# A two-helix minibinder against fin bud initiation factor homolog

The site on fin bud initiation factor homolog posed a problem of mixed chemistry. Its helices presented a long stretch of leucine, isoleucine, methionine and aromatic side chains, interrupted by threonines and bordered by glutamates and lysines. A binder had to cover the greasy surface while accommodating the polar groups around it.

Target sequence: RQVEEEGRVLEGISRSISYDLDGEESYGKYLRRESHQISDAYANSDKSLAELEGKFRQGQEHEGKEESRLNDDFLGMLIHTRTLLKETLDISAGLRDKYELLSLTIRSHDARLTRLRKEYLKGASRDLG

Starting binder, 63 residues: MESIKKYIKIRKKIKERIDILLEQIKILMKFVDKGGNPELDEDAKKKLKSVEDSLKEIRKLIS

Co-folded model of the target and the binder:
Amino acid sequence: RQVEEEGRVLEGISRSISYDLDGEESYGKYLRRESHQISDAYANSDKSLAELEGKFRQGQEHEGKEESRLNDDFLGMLIHTRTLLKETLDISAGLRDKYELLSLTIRSHDARLTRLRKEYLKGASRDLG
Amino acid sequence: MESIKKYIKIRKKIKERIDILLEQIKILMKFVDKGGNPELDEDAKKKLKSVEDSLKEIRKLIS
């Protein structure tokens, strides 16, 4: 009963890990090694949006009333995008550490699941044979 | 088990936020297309496209 519940939960997690590990390149290894590259990509993206914000703020100072209103709409959307990007970066930064710990935990549980499957099949084979 | 569920939930949240970001980038690109300055519009399009490509790459990594 507890083995069945543990197996069900581990099956869902194992499928997620298998998705990460089934490629020719290990998804888990890729995430661990590339996690600060992901953070760098977010930071570089924010830098690009900050440069655009600066340009449009400067253009807003020199433009007529109608173009200033259009620039306000663009700047508002751009600032909201930068805020969301920063929030997502903060979440992603925490994920790197949790993924590494989780990967070790899941591999341990996947080994247990594999052992439980072997014992189940061994028992079933013994009954038939 | 709760930490595993929490990890999967956080991964999904990041993917959802990236999808929202990609939509916002597309909206910003459309806004630039409406603009009247071709030289500024081209630079803005290039920068927005670079951000779009980076976000798509991250989405692929965490999918």

Nothing here was measured: the structures were predicted, and each outcome reflects how a model rated the interface. Each variant was made from the best design so far, called the reference, and compared with it.

## The middle of the interface

The first variant combined L48T and V51A and was less likely to bind, by the model. In the binder's second helix, Leu48 had rested against target Leu52, and Val51 against Ser45 and Leu49. The variant could not be placed reliably, so its contacts were unknown. Both edits removed nonpolar bulk, which may have left the target's leucines poorly covered.

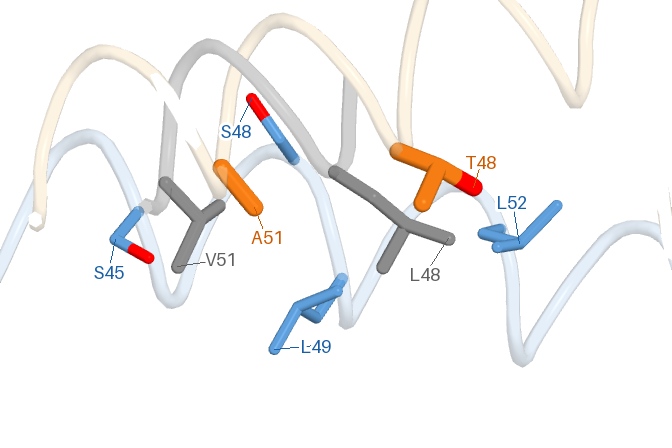
L48T and V51A near target Ser45, Ser48, Leu49 and Leu52, with old side chains gray, new ones orange and target residues blue. Each close-up shows one of several predicted models, with close polar atoms joined by dashes; the text goes by what most predictions agree on, which may be fewer bonds.

Pairing R11Q with R17Y also lowered the predicted chance of binding. On the first helix, binder Arg11 had only grazed target Leu95, while Arg17 had formed a salt bridge with Glu87 and leaned on Ile91. Two positive charges were lost, but without a dependable structure, neither charge nor tyrosine's shape could be singled out.

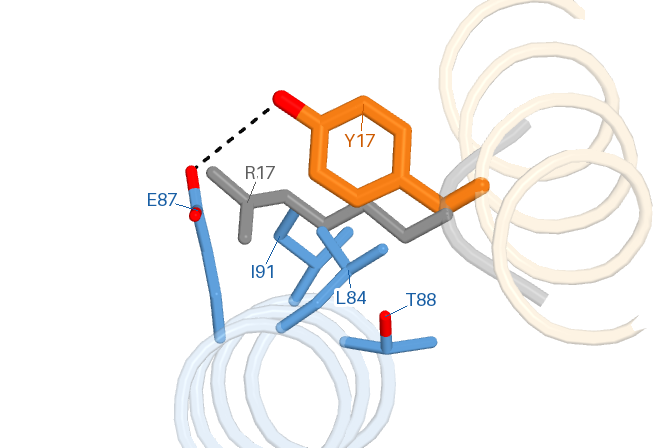
R17Y near target Leu84, Glu87, Thr88 and Ile91.

Q24F left the design about as likely to bind, by the model. Binder Gln24 had hydrogen-bonded to target His80 and Thr81, whereas phenylalanine lay against Met77, His80 and Leu84. Binder Leu21 gained a contact with Thr88 and Leu28 with Thr81, while Phe31 lost Met77. Nonpolar contact apparently made up for the hydrogen bonds, and the reference was unchanged.

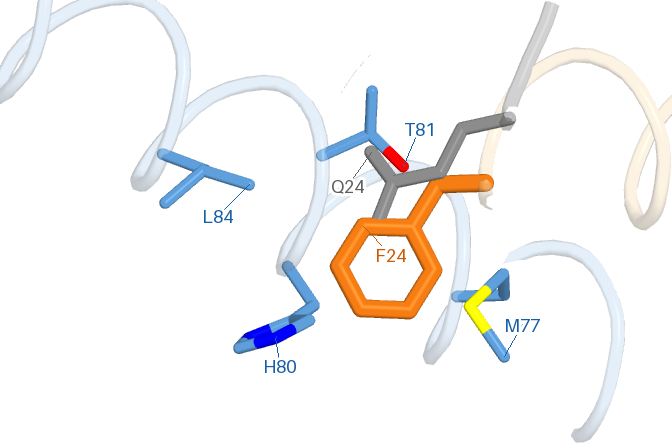
Q24F near target Met77, His80, Thr81 and Leu84.

With D43S alone, the model judged binding less likely. Asp43, in the binder's second helix, had formed a salt bridge with target Lys55. No trustworthy pose emerged, but neutral serine could not supply that charge pairing. The acid may also have offset the repulsion between Lys55 and the binder's nearby Lys47.

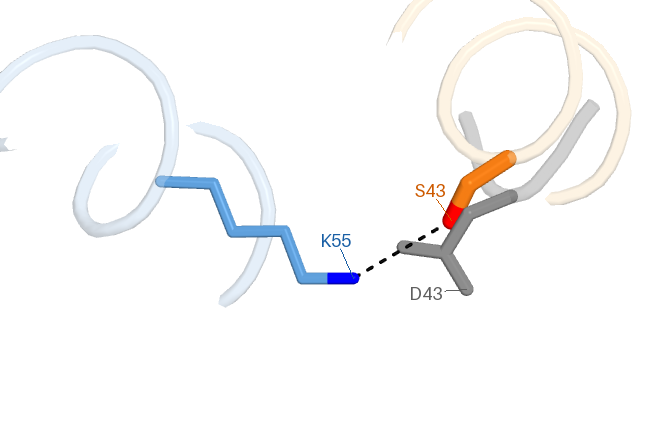
D43S near target Lys55.

## Nonpolar patches along both helices

Y7R together with R17H made predicted binding far less likely. Binder Tyr7 had sat among target Leu95, Lys98, Tyr99 and Leu102. Arginine would bring a positive charge to this largely nonpolar patch, close to a lysine, and histidine would probably give up the bridge to Glu87. The variant's placement was uncertain, and the two effects could not be separated.

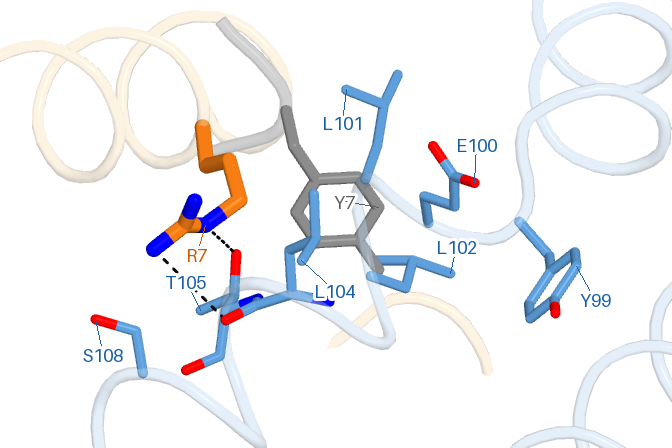
Y7R near target Tyr99, Leu101, Leu102 and Thr105.

A variant carrying L28A and S63P was less likely to bind, by the model, and had no well-defined pose. Binder Leu28 had reached into the cluster of target Phe74, Met77 and Leu78, while the terminal Ser63 had made no lasting contact. A gap left by alanine was the more plausible cause, although the proline was not tested separately.

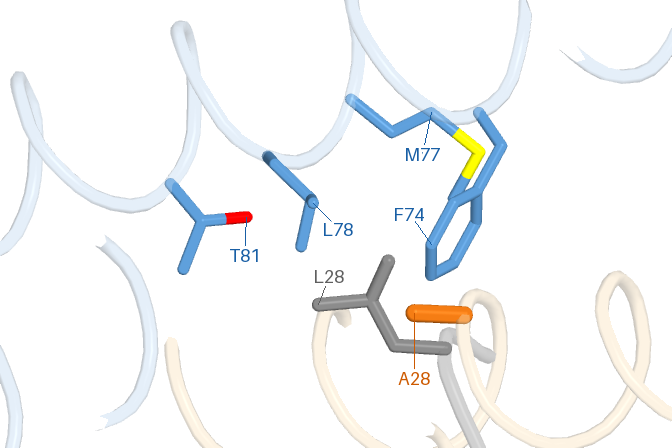
L28A near target Phe74, Met77, Leu78 and Thr81.

K13F with V51F sharply reduced the modelled likelihood of binding. Binder Lys13 had lain along target Ile91, and Val51 had fitted beside Ser45 and Leu49. The model found no convincing arrangement for the pair of aromatic rings. Position 51 may have had little spare room, though both its smaller and its larger replacement came with a second edit.

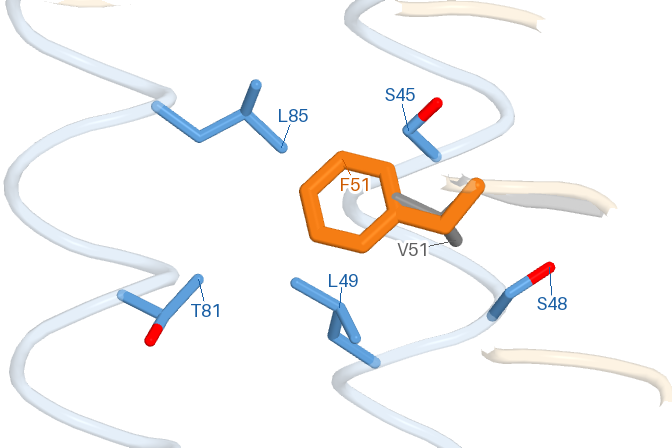
V51F, laid onto the earlier design's pose, near target Ser45, Leu49, Thr81 and Leu85.

The combination of R17G and L48F was less likely to bind, by the model. Glycine removed the binder side chain that had met target Glu87 and Ile91, and it tends to destabilize helices. Phenylalanine put a rigid ring where leucine had touched target Leu52. Either could have hurt, and the prediction was too uncertain to show which.

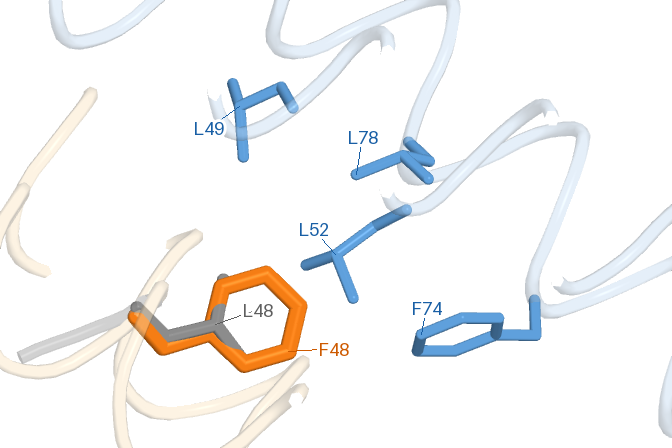
L48F near target Leu49, Leu52, Phe74 and Leu78.

When R17F was joined to I58L, binding became far less likely in the model. Ile58, late in the binder's second helix, had nestled against target Ile38, Ala41 and Tyr42. Leucine kept the size but moved the branch point, while phenylalanine put a ring where arginine had paired with Glu87. No reliable structure resulted, and the old contacts did not explain the size of the drop.

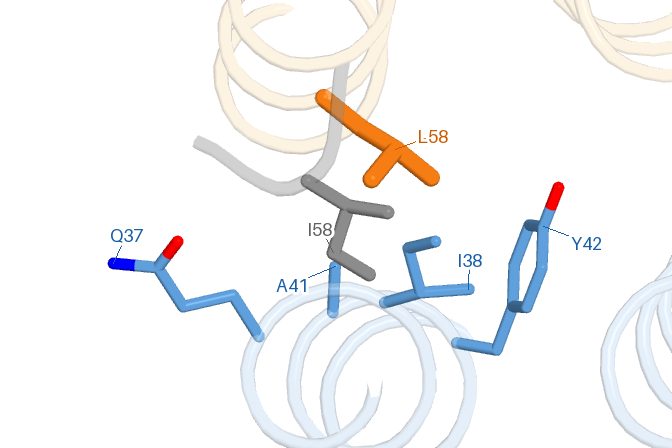
I58L near target Gln37, Ile38, Ala41 and Tyr42.

The single edit L28D lowered the predicted likelihood of binding. Although the new pose was unresolved, the edit would place a carboxylate where leucine had met target Phe74, Met77 and Leu78. Those side chains could offer no compensation for the water stripped from a buried charge. Along with the alanine variant, this suggested that position 28 needed nonpolar bulk.

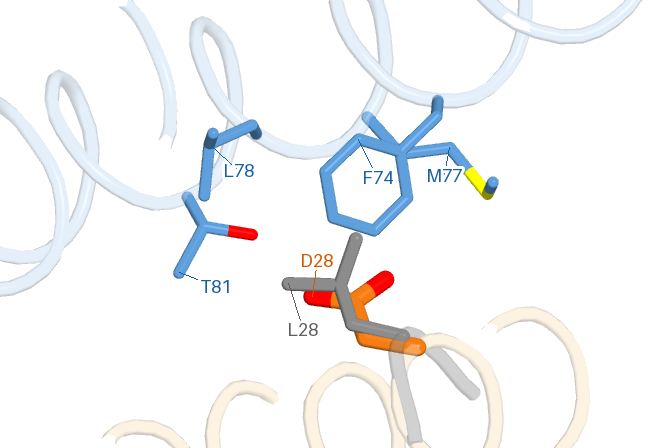
L28D, laid onto the earlier design's pose, near target Phe74, Met77, Leu78 and Thr81.

I58R, also made alone, left the design far less likely to bind, by the model. A long, charged side chain replaced the compact one beside target Ile38, Ala41 and Tyr42, and no credible pose remained. This patch probably favored a nonpolar residue, perhaps of a particular shape given the earlier leucine variant. The starting design was still the reference.

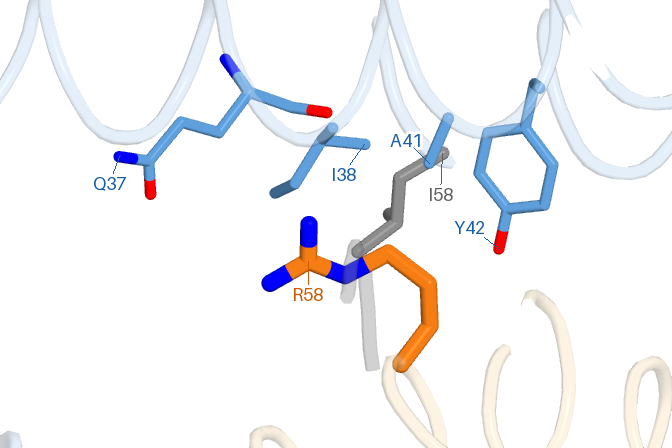
I58R near target Gln37, Ile38, Ala41 and Tyr42.

## Polar neighbors and the connecting loop

The variant with Q24L and L61K was more likely to bind, by the model, and became the reference. Binder Leu24 exchanged glutamine's hydrogen bonds for nonpolar contact with target Met77, His80 and Thr81. Near the binder's C-terminus, Leu61 had only brushed target Ile38. Lys61 lay against it, formed a salt bridge with Glu34 and hydrogen-bonded to Gln37.

Lysine plausibly suited this border because its carbon chain could cover nonpolar surface while its tip reached polar partners. Elsewhere, binder Ile4 gained contact with target Glu6, Arg11 formed a bridge to Glu5, and Phe31 lost Met77. The gain could not be assigned to either edit alone.

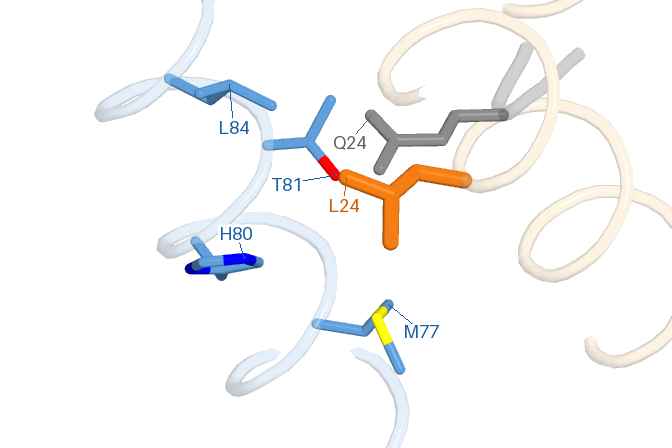
Q24L near target Met77, His80, Thr81 and Leu84.

G36S raised the predicted chance of binding and was carried forward. Gly36, in the loop between the binder's helices, had no consistent target contact, whereas serine hydrogen-bonded to target Glu67. A small hydroxyl is a natural partner for an exposed carboxylate, so that bond was a reasonable explanation. Replacing glycine may also have steadied the loop.

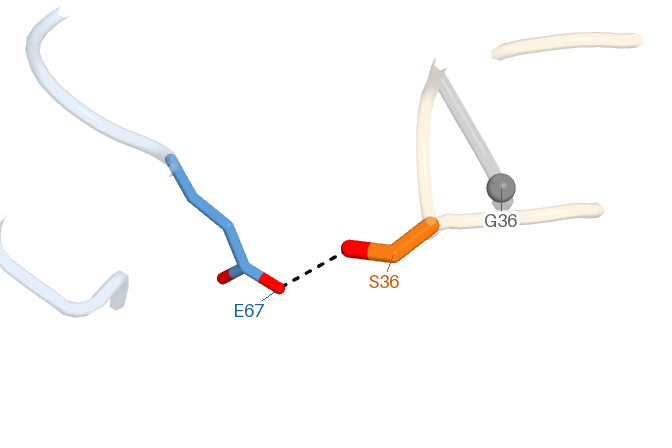
G36S near target Glu67.

## The face of the first helix

Y7I and R17N together made the design more likely to bind, by the model, and both entered the reference. Binder Tyr7 had by then been touching target Val9, Leu95, Tyr99 and Leu102. Isoleucine kept the last three and traded Val9 for Lys98, so the patch did not require a ring. Asn17 gave up arginine's contacts with Glu87 and Ile91, settling against Leu84 and Thr88 and hydrogen-bonding to the latter.

The Glu87 salt bridge was therefore dispensable in this setting. The earlier losses involving position 17 might have reflected unsuitable replacements, their companion edits, or the different reference.

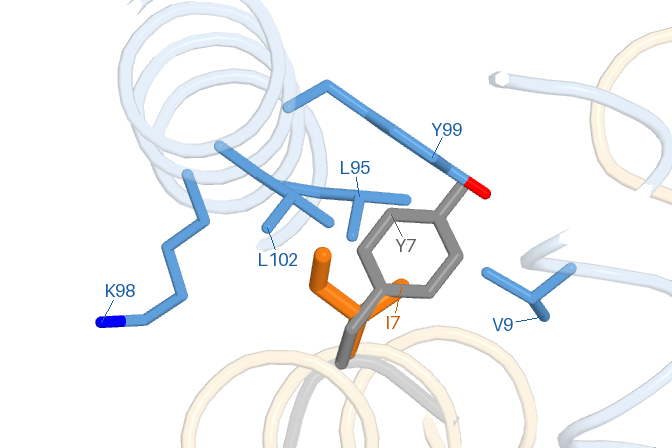
Y7I near target Val9, Leu95, Lys98, Tyr99 and Leu102.

I4E with K6E left the modelled likelihood of binding essentially unchanged, and the pair was not kept. Binder Lys6 had scarcely reached target Lys98, while the new glutamate lay against it and formed a salt bridge. However, Glu4 held none of Ile4's contacts with target Glu6, Leu10 and Leu102. Binder Ile7 also lost Leu102, and Ile8 and Arg11 both lost Glu5. A favorable charge pair may have been cancelled by looser packing at the helix tip.

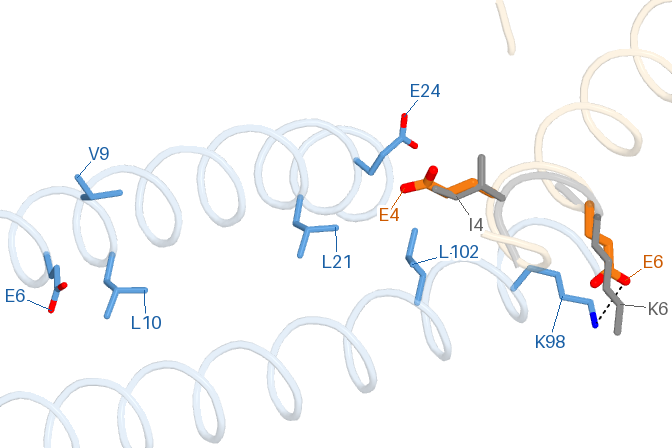
I4E and K6E near target Glu6, Leu10, Lys98 and Leu102.

After I27K, the design was about as likely to bind as the reference, by the model, and isoleucine was retained. Both side chains touched target Met77. Position 27 probably lay near enough to solvent for lysine's carbon chain to make the contact while its charge stayed exposed.

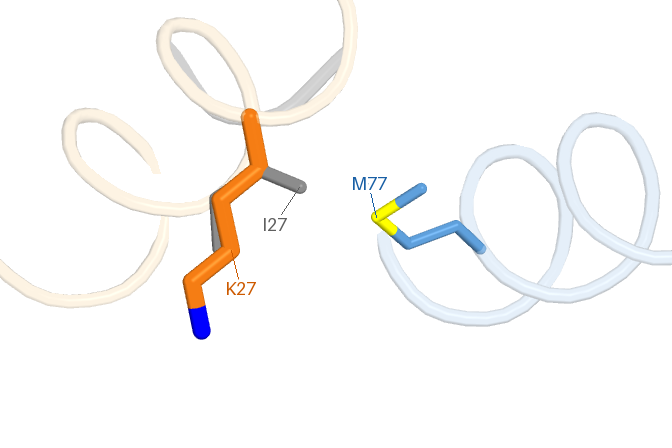
I27K near target Met77.

## What the predictions favored

The best design carried Y7I, R17N, Q24L, G36S and L61K. It had a confidently predicted interface and, by the model, was far more likely to bind than the starting design.

Final binder: MESIKKIIKIRKKIKENIDILLELIKILMKFVDKGSNPELDEDAKKKLKSVEDSLKEIRKKIS

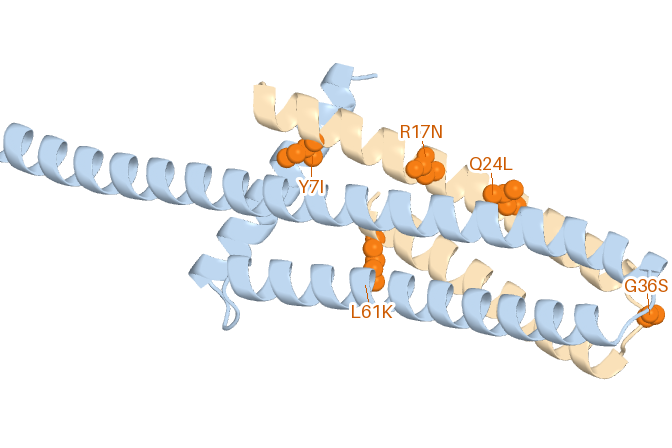
The whole final complex, with the target pale blue, the binder pale orange and side chains that differ from the start as orange spheres.

The predictions favored a continuous nonpolar face on both binder helices. The clearest cases were Leu28 against target Phe74, Met77 and Leu78, and Ile58 against Ala41 and Tyr42. Paired edits gave weaker support for medium-sized aliphatic residues at binder positions 7, 24, 48 and 51. Binder Ile10, Ile14, Leu21 and Leu40 also contributed contacts but were never varied.

Polar residues were favored where they had a specific partner: binder Asp43 with target Lys55, and Ser36 with Glu67. Lys61 with target Glu34 and Gln37, and Asn17 with Thr88, followed the same pattern, though neither was tested alone.

The predictions argued against putting charge at binder positions 28 and 58 or removing the acid at 43. Less certainly, they disfavored arginine at 7, aromatic rings at 17, and shrinking or enlarging 48 and 51. New charge was better tolerated at the margins, as at position 27, where the nonpolar contact could be preserved.